The target was an antibiotic biosynthesis monooxygenase from Rhizorhabdus, possibly a single domain of the full protein; members of this family are typically small folds in which helices pack against a β-sheet.

Target sequence: MVYVVAELSVRPGTEAEFEAVAAELMQEVRAREPEVQLYQFTKIRGRDGVYRVIERYASEAALEKHMAEPHLRAAMEKMGPLLAARPQLEKCDPVGVA

The starting design was an 87-residue minibinder.

Starting binder sequence: DEAREKFNQIYTILWQYYMYVVLRNDDNPELYEVLYELFDILEELLENADEEEALAELYDTIEEKREEAAEDGDEQALALLDALKEV

Folding the sequences together gives this model.
């Protein structure tokens, strides 16, 4: 099980467009990638235009497959022009065992 | 607008390589340096208005970094920089 946390910051005035692309991406991931267990864009309270993407994959292989998906690339192409800063990504391991 | 489209394509390639490097835990400090420098240049150029001149400067930087990567034998950086040249 692999976790990823991303931070994306968007230019002022682009929030609605960014969120529409994010909604389409989340829908595609949910429909096409059953091994992606959690994939949620969230807004950081008190930090306008700053988002955290909270992700969980069943395996390293699921993460590798997700990174190659055409719907991810299509979303990145639409989101890139909206960003105010380079994306930040962190790969994390779970603490503890359920 | 052709210049804007090329900026967007280059940005997407940089984002993809950054994603692969970080999420695969690749230990290649030269590749990280190239990625960050090109991101910084792209962000600065997009804030300044002459897109054709900015694009030319970007391609000059890509070629300079490619020559450095070839001299160092850094195959990962070369793969990125070759992909960027084709845009």
């Amino acid at each position: 099980m692999v976790y990823v946390v991303a931070e994306l910051s968007v230019r002022p005035g682009t929030e609605a467009e960014f969120e529409a692309v994010a909604a389409e991406l989340m829908q595609e991931v949910r429909a096409r990638e059953p091994e992606v267990q959690l994939y949620q864009f969230t807004k950081i309270r008190g930090r306008d235009g700053v988002y955290r993407v909270i992700e969980r994959y069943a395996s390293e292989a699921a993460l590798e497959k997700h990174m190659a998906e055409p719907h991810l690339r299509a979303a990145m192409e639409k989101m890139g022009p909206l960003l105010a800063a380079r994306p930040q990504l962190e790969k994390c391991d779970p603490v503890g065992v359920a | 607008d052709e210049a804007r489209e090329k900026f967007n394509q280059i940005y997407t390639i940089l984002w993809q390589y950054y994603m692969y490097v970080v999420l695969r835990n690749d230990d290649n400090p030269e590749l990280y340096e190239v990625l960050y420098e090109l991101f910084d240049i792209l962000e600065e150029l997009l804030e300044n208005a002459d897109e054709e001149e900015a694009l030319a400067e970007l391609y000059d930087t890509i070629e300079e970094k490619r020559e450095e990567a070839a001299e160092d034998g850094d195959e990962q950086a070369l793969a990125l920089l070759d992909a960027l040249k084709e845009v």

It sat on the target with its first two helices, and no other part of the chain was listed at the interface. Helix 1 did most of the work. Along one face it placed Asn8, Tyr11, Thr12, Trp15, Gln16, Met19, Tyr20 and Leu23, with Tyr18, Val22 and Arg24 contributing from the flanks. These side chains covered a largely greasy strip of the target: Leu63, Met67, Leu72, Met76 and Met79 from its helices, Val4, Leu8 and Leu89 from its strands, and Leu83 and Pro87 from its loops. Trp15 had the widest reach. Helix 2 lay over the loop at target residues 84 to 87, where Tyr36, Phe39, Asp40 and Glu43 gathered around the target's Arg86. Charged contacts sat towards the edges, such as binder Arg24 with target Glu64. All of this, the structures and the rankings alike, came out of structure prediction; nothing here was measured at the bench. Each mutant below was compared with the parent, meaning the best design at that point.

The first mutant carried W15M. In the parent, Trp15 sat mid-helix 1 and touched the target's Leu8, Met76, Met79, Gly80, Leu83 and Pro87. The mutant ranked lower, and the parent was kept. Met15 held on to only Leu83 and Pro87, and Tyr20 lost its side-chain hydrogen bond to the backbone of target Met67, although Glu43 gained a salt bridge with target Arg86. The likely reason is size: methionine is too small to cover what the indole ring covered.

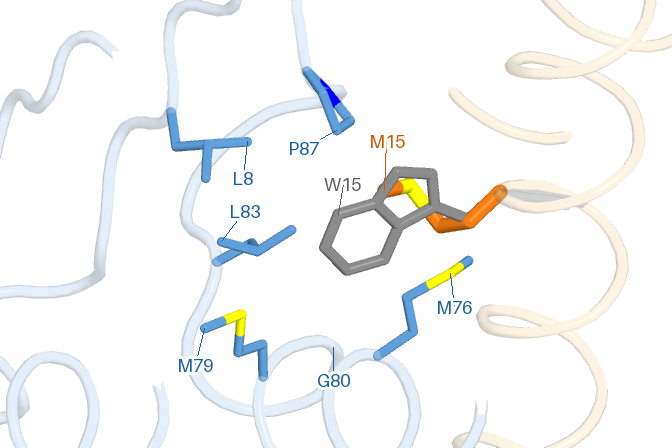
W15M, with the old side chain in gray, the new one in orange and target residues Leu8, Met76, Met79, Gly80, Leu83 and Pro87 in blue. The close-ups each come from a single predicted structure, whose polar contacts are dashed; the text follows the consensus of the predictions, so the two can differ.

Next came E43R, in helix 2. Glu43 rested against target Ala85, and its side chain hydrogen-bonded to the backbone of target Arg86. The substitution was predicted to be neutral, so the parent stayed as it was. Arg43 moved its contact to target Ala84, and the salt bridge between binder Asp40 and target Arg86 disappeared. Since this reversal of charge cost nothing overall, the polar contacts here probably added little to the predicted binding.

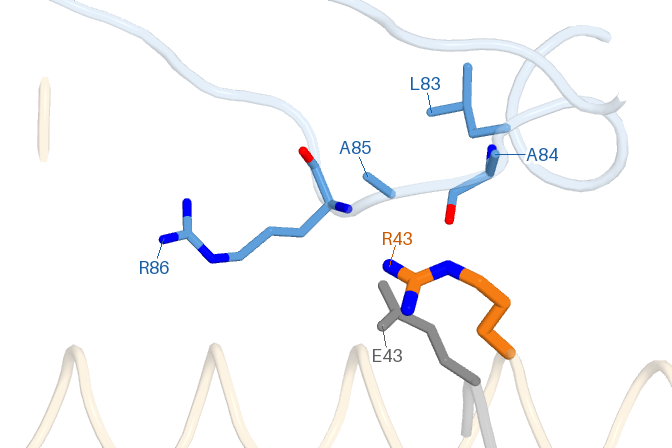
E43R beside target residues Leu83, Ala84, Ala85 and Arg86.

D40E was tried on the same parent. Asp40, one helical turn before Glu43, formed a salt bridge with target Arg86. The longer acid was predicted to be tolerated, with no real change in rank, and the parent was retained. Glu40 kept the negative charge but no longer held a lasting contact with the target. This suggests that the salt bridge, probably exposed to water, was worth little in the prediction.

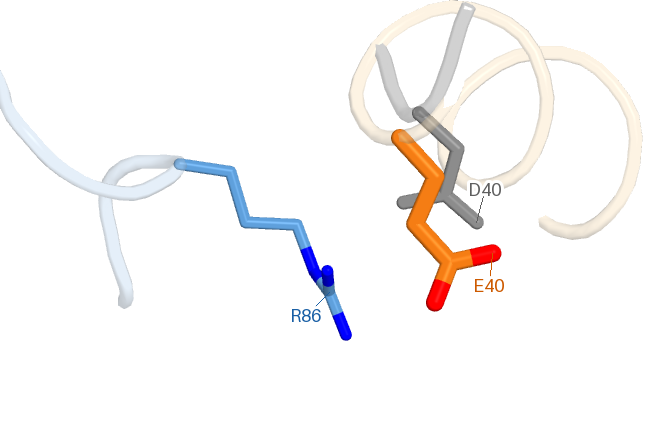
D40E and the target's Arg86.

The T12V mutant altered helix 1, where Thr12 lay against target Arg73 and Glu77. Its predicted effect was neither positive nor negative, and the parent did not change. Val12 still touched Glu77 but exchanged Arg73 for Met76. Threonine and valine are nearly the same size, and the threonine had no hydrogen bond to the target to lose, which may be why the swap went almost unnoticed.

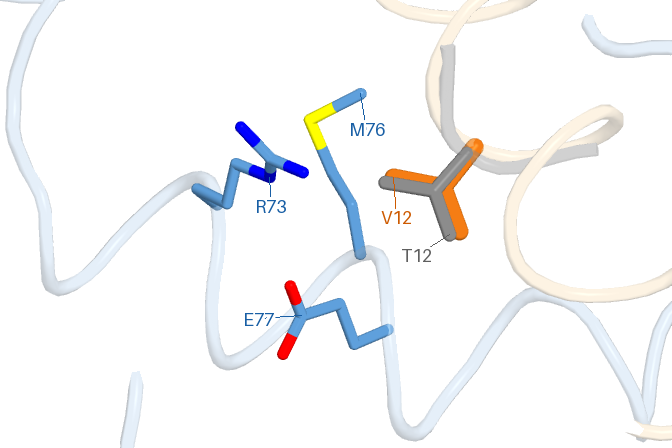
T12V with target residues Arg73, Met76 and Glu77.

In F39Y, the change fell in helix 2, at a phenylalanine lying against target Arg86 and Pro87. The mutant was predicted to bind more weakly than the parent, which was kept. Tyr39 touched the same two target residues, so the contacts do not account for the drop. One possibility is that the added hydroxyl was poorly suited to a spot that favored a purely greasy ring.

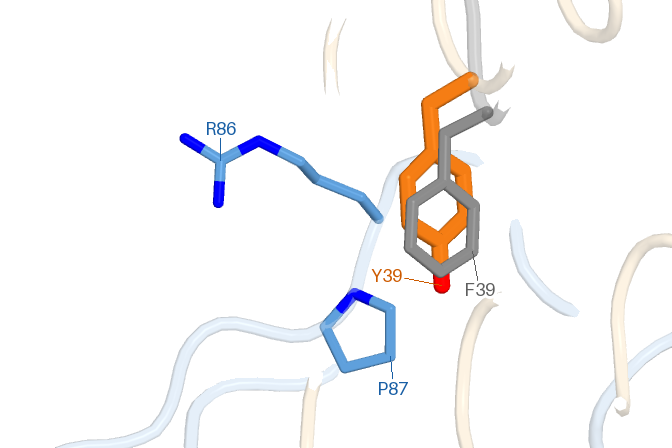
F39Y against target residues Arg86 and Pro87.

Q16R followed, in helix 1. Gln16 lay along target Arg73, and its side chain hydrogen-bonded to that arginine. The substitution was predicted to be neutral, and the parent was left unchanged. Arg16 still lay against Arg73 but had lost the hydrogen bond and now placed two positive charges close together, while binder Glu43 gained a salt bridge with target Arg86. The repulsion may have been offset by the longer side chain's contact, leaving no net change.

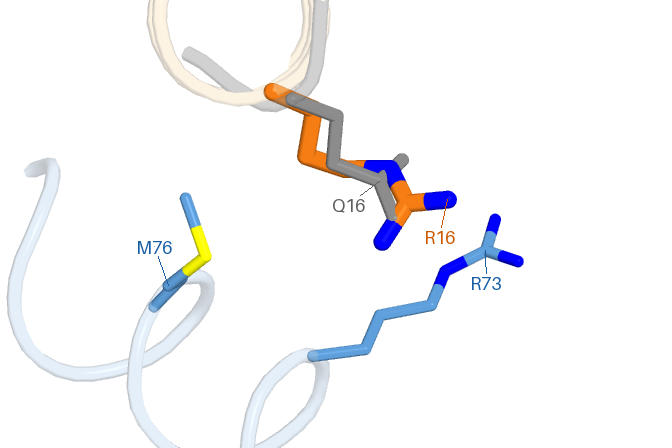
Q16R near target residues Arg73 and Met76.

L46K changed a residue near the end of helix 2. Leu46 had no lasting contact with the target. The mutant ranked higher than the parent and replaced it, so Lys46 was carried forward. The new side chain made only slight contact with target Gly80 and Leu83, too little to explain the gain with confidence. A plausible contribution is that a leucine with nothing greasy to cover gave way to a long, charged side chain better suited to the edge of an interface.

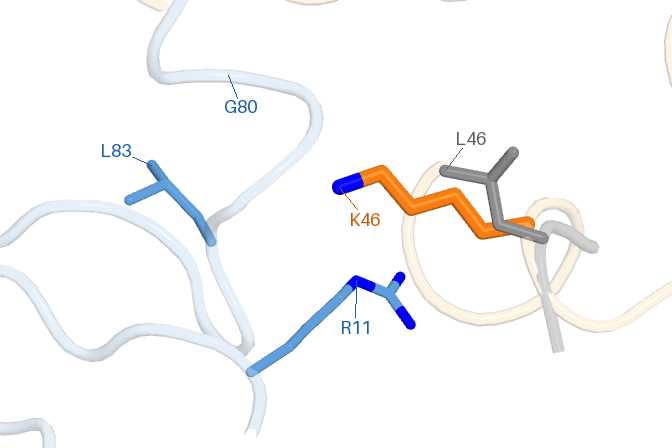
L46K with target residues Arg11, Gly80 and Leu83.

On this Lys46 parent, Y11P was tested. Tyr11 sat in the first half of helix 1 and covered target Gly80 and Leu83. The substitution was predicted to be severely damaging, and the parent stood. Pro11 kept only a faint touch on Gly80. Nearby, Thr12 shifted from target Arg73 to Met76, and Gln16 lost its hydrogen bond to Arg73. Proline disfavors the interior of a helix, and the aromatic ring was gone as well; either could have contributed.

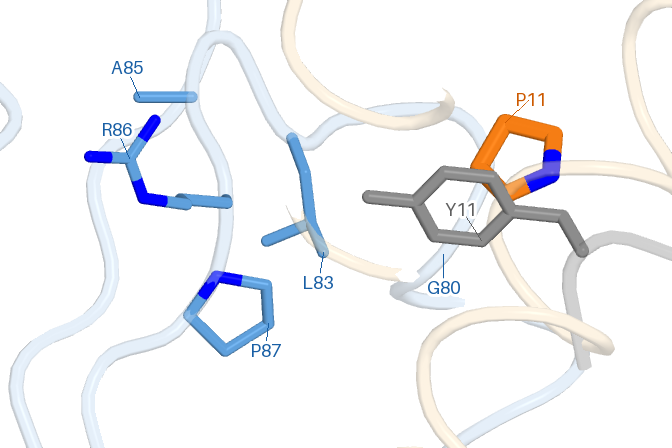
Y11P around target residues Gly80, Leu83, Ala85, Arg86 and Pro87.

W15M was then repeated in the new background, where Trp15 touched the target's Leu8, Met76, Met79, Leu83 and Pro87. This time the mutant ranked far lower, and the parent was kept. Met15 retained Met76, Leu83 and Pro87 but lost Leu8 and Met79. Thr12 and Gln16 also lost their contacts with target Arg73, and Tyr18 lost its side-chain hydrogen bond to the backbone of target Leu89. As before, the smaller side chain probably left part of the greasy surface uncovered.

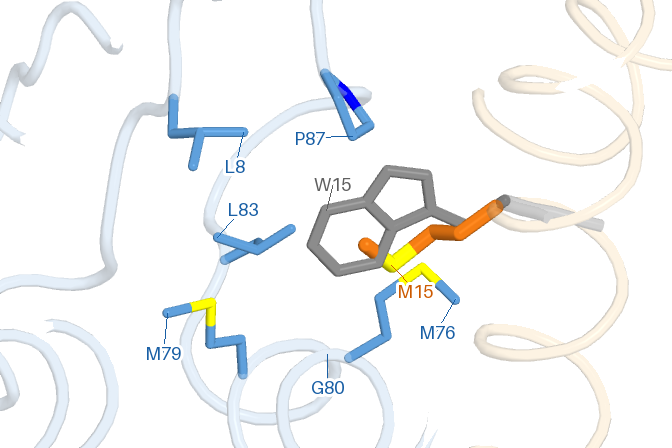
W15M in the Lys46 background, with target residues Leu8, Met76, Met79, Gly80, Leu83 and Pro87.

Q16R also came up again on the Lys46 parent, in which the Gln16 side chain hydrogen-bonded to target Arg73. Here the substitution was predicted to be beneficial, and the design carrying both Lys46 and Arg16 became the parent. Arg16 hydrogen-bonded through its side chain to the backbone of target Met67 and lay against Arg73 and Met76, while Asp40 lost its salt bridge with target Arg86. The extra length of arginine may have brought enough new contact to outweigh the like charge of Arg73. The Met67 hydrogen bond was absent when the same change was tried without Lys46, though why the background mattered is not clear.

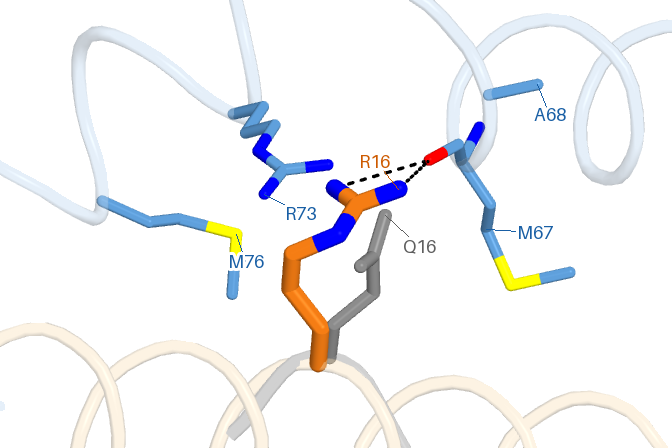
Q16R in the Lys46 background, with target residues Met67, Ala68, Arg73 and Met76.

Y20E was introduced into the updated parent. Tyr20, towards the end of helix 1, lay against target Met67 and hydrogen-bonded through its side chain to that residue's backbone. The predicted effect was negative, and the parent remained. Glu20 only grazed Met67, and Arg16 lost its own hydrogen bond there. New contacts from Tyr18 to target Pro87 and from Arg24 to target Glu64 did not make up the difference. A charged side chain without a ring was probably a poor partner for methionine.

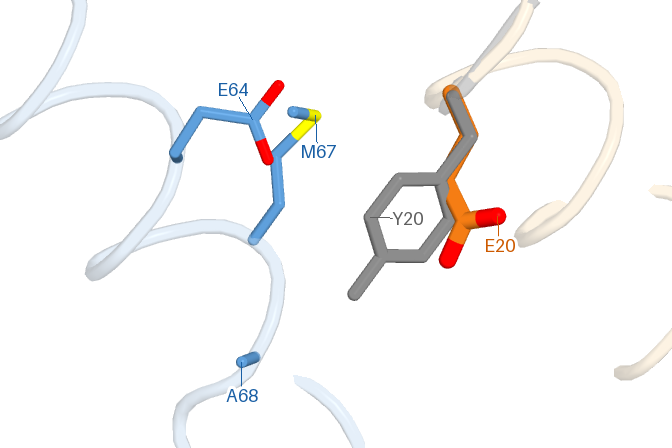
Y20E beside target residues Glu64, Met67 and Ala68.

With Y18D, the change fell on a helix 1 tyrosine that rested against target Leu89 and hydrogen-bonded through its side chain to the backbone there. The mutant was predicted to bind much more weakly, and the parent was kept. Asp18 did form a salt bridge with target Arg86, but the Leu89 contacts were lost, as was Phe39's contact with target Pro87. The new charge pair probably could not repay the loss of a large aromatic side chain.

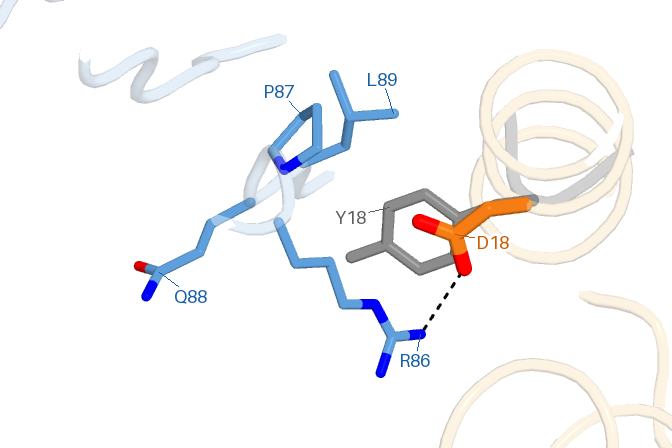
Y18D with target residues Arg86, Pro87, Gln88 and Leu89.

M19H altered the middle of the helix 1 face, where Met19 reached the target's Met67, Leu72, Met76 and Leu89. The substitution was predicted to be strongly deleterious and was not carried forward. His19 touched Met67 and Leu89 but no longer Leu72 or Met76, and Tyr20 lost its hydrogen bond to the Met67 backbone. The likely cause is that histidine could not fill the greasy space that the long, flexible methionine had occupied.

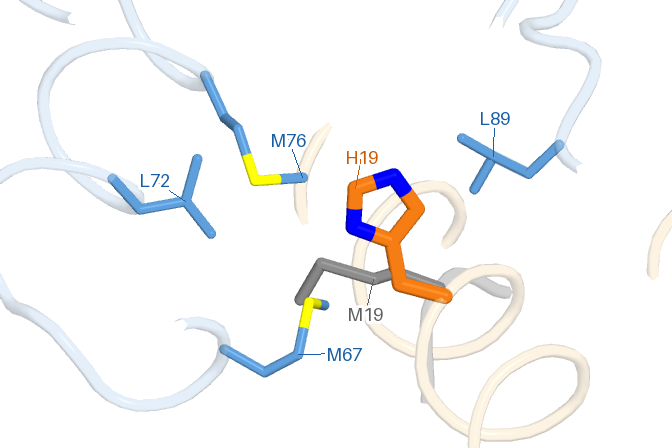
M19H among target residues Met67, Leu72, Met76 and Leu89.

M19E replaced the same methionine, with its four contacts, by an acid. It ranked lower than the parent, a plain loss though not as large as histidine's, and the parent stood. Glu19 kept the same two contacts as His19, Met67 and Leu89, while Leu23 came away from target Val4, Leu89 and Lys91. Lost coverage of the greasy pocket again seems the likeliest reason, but the contacts do not explain why glutamate fared less badly than histidine.

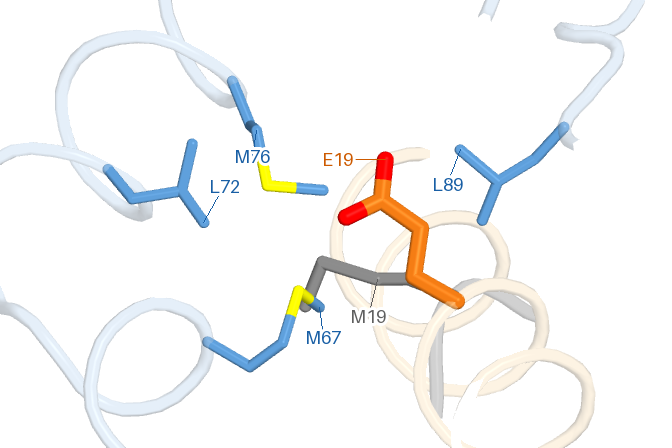
M19E among target residues Met67, Leu72, Met76 and Leu89.

L23F was tried near the end of helix 1. Leu23 nestled among target Val4, Leu63, Met67, Leu89 and Lys91, and its backbone hydrogen-bonded to Lys91. The larger side chain was predicted to be damaging, and the parent was unchanged. Phe23 kept the backbone hydrogen bond and every side-chain contact except the one with Lys91. With so much preserved, the contacts say little; the bulkier ring may simply have fitted less well in a space suited to leucine.

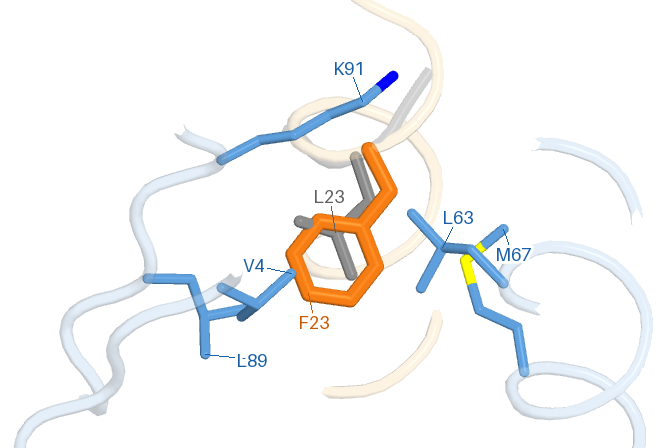
L23F with target residues Val4, Leu63, Met67, Leu89 and Lys91.

Y11L returned to the tyrosine that covered target Gly80 and Leu83. The mutant ranked lower, and the parent was kept. Leu11 still met Gly80 but lost Leu83, and Leu23 lost its contact with target Leu89. Tyr18 gained target Gln88, and Asp40 regained its salt bridge with target Arg86, without rescuing the design. Leucine is greasy but smaller than tyrosine, so reduced coverage is the probable reason.

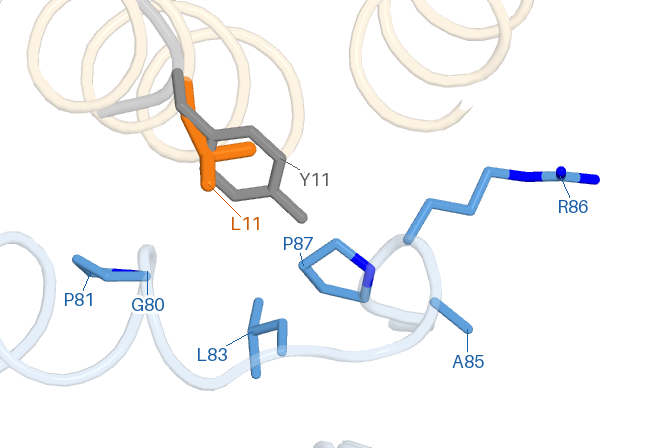
Y11L near target residues Gly80, Pro81, Leu83, Ala85, Arg86 and Pro87.

Y20W exchanged one aromatic residue for another at the position that lay against target Met67 and hydrogen-bonded to its backbone. The substitution was predicted to bind more weakly, and the parent was retained. Trp20 touched both Glu64 and Met67 but lacked the hydrogen bond; Met19 lost target Leu72, and Leu23 lost Val4 and Leu89. The bulkier ring may have disturbed its neighbors.

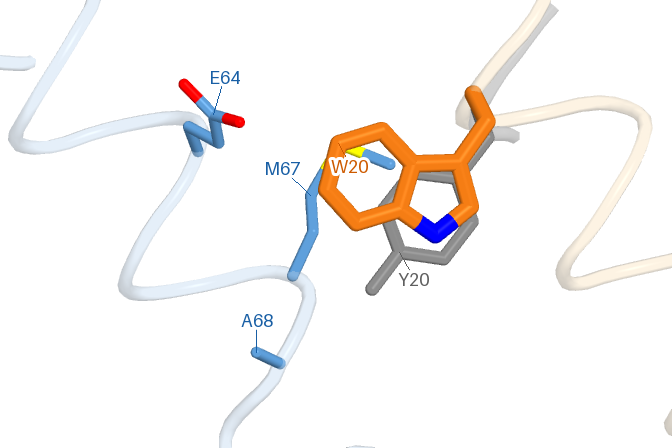
Y20W with target residues Glu64, Met67 and Ala68.

M19L put a different greasy residue in place of the methionine that touched target Met67, Leu72, Met76 and Leu89. It ranked far lower, and the parent was kept. Leu19 held Met76 and Leu89 but lost Met67 and Leu72, and both Arg16 and Tyr20 lost their side-chain hydrogen bonds to the Met67 backbone. Leucine is shorter than methionine and branched, so it probably could not reach as far; being greasy was not enough.

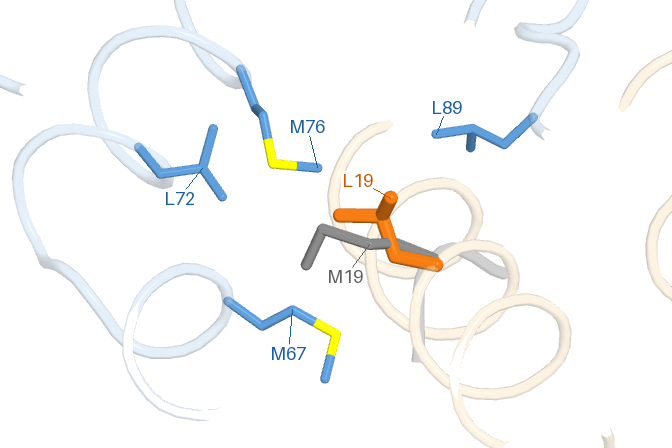
M19L among target residues Met67, Leu72, Met76 and Leu89.

The best design overall was therefore the starting binder with L46K + Q16R, predicted to rank far above the start.

Final binder sequence: DEAREKFNQIYTILWRYYMYVVLRNDDNPELYEVLYELFDILEELKENADEEEALAELYDTIEEKREEAAEDGDEQALALLDALKEV

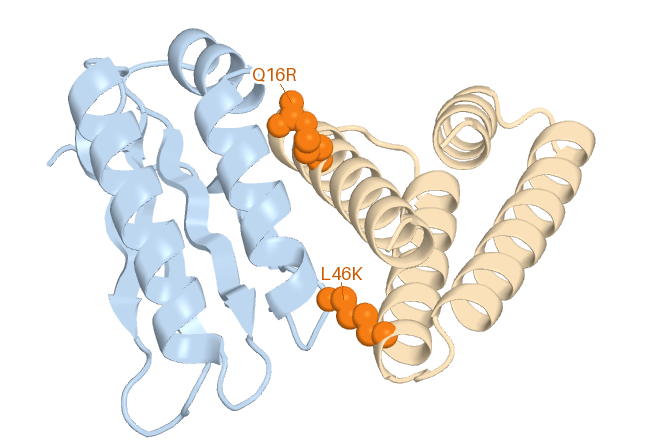
The whole final complex, target in pale blue and binder in pale orange, with the substituted side chains at positions 16 and 46 as orange spheres.

Taken together, the predictions favored a binder that lays a long, mostly greasy helix across the target's methionines and leucines. Trp15 carried the center of that contact, and methionine there lost rank in both backgrounds. Position 19 wanted methionine itself: histidine, glutamate and leucine all fell short, and all three lost contact with target Leu72. Position 23 favored leucine over the larger phenylalanine. Large aromatic side chains suited the flanks. Tyr11 outranked leucine and proline, Tyr18 outranked aspartate, and Tyr20 outranked both glutamate and tryptophan, which points to a ring of the right size with a hydroxyl able to hydrogen-bond to the Met67 backbone. On helix 2, Phe39 was preferred to tyrosine, for reasons the contacts leave open.

At the edges, longer positively charged side chains helped in two places. Lys46 raised the rank by itself, and in the final model its side chain hydrogen-bonded to the backbone of target Gly80 and Leu83. Arg16 helped only once Lys46 was present, so its value appears to depend on context. Charge around target Arg86 mattered less than it might seem: D40E and E43R were both tolerated in the starting background, as was T12V beside target Arg73 and Glu77. The predictions advised against proline within helix 1, acids at positions 18, 19 and 20, and giving up greasy or aromatic coverage for a single new salt bridge. Asn8, Val22, Arg24 and Tyr36 also touched the target but were never varied, so their importance remains open.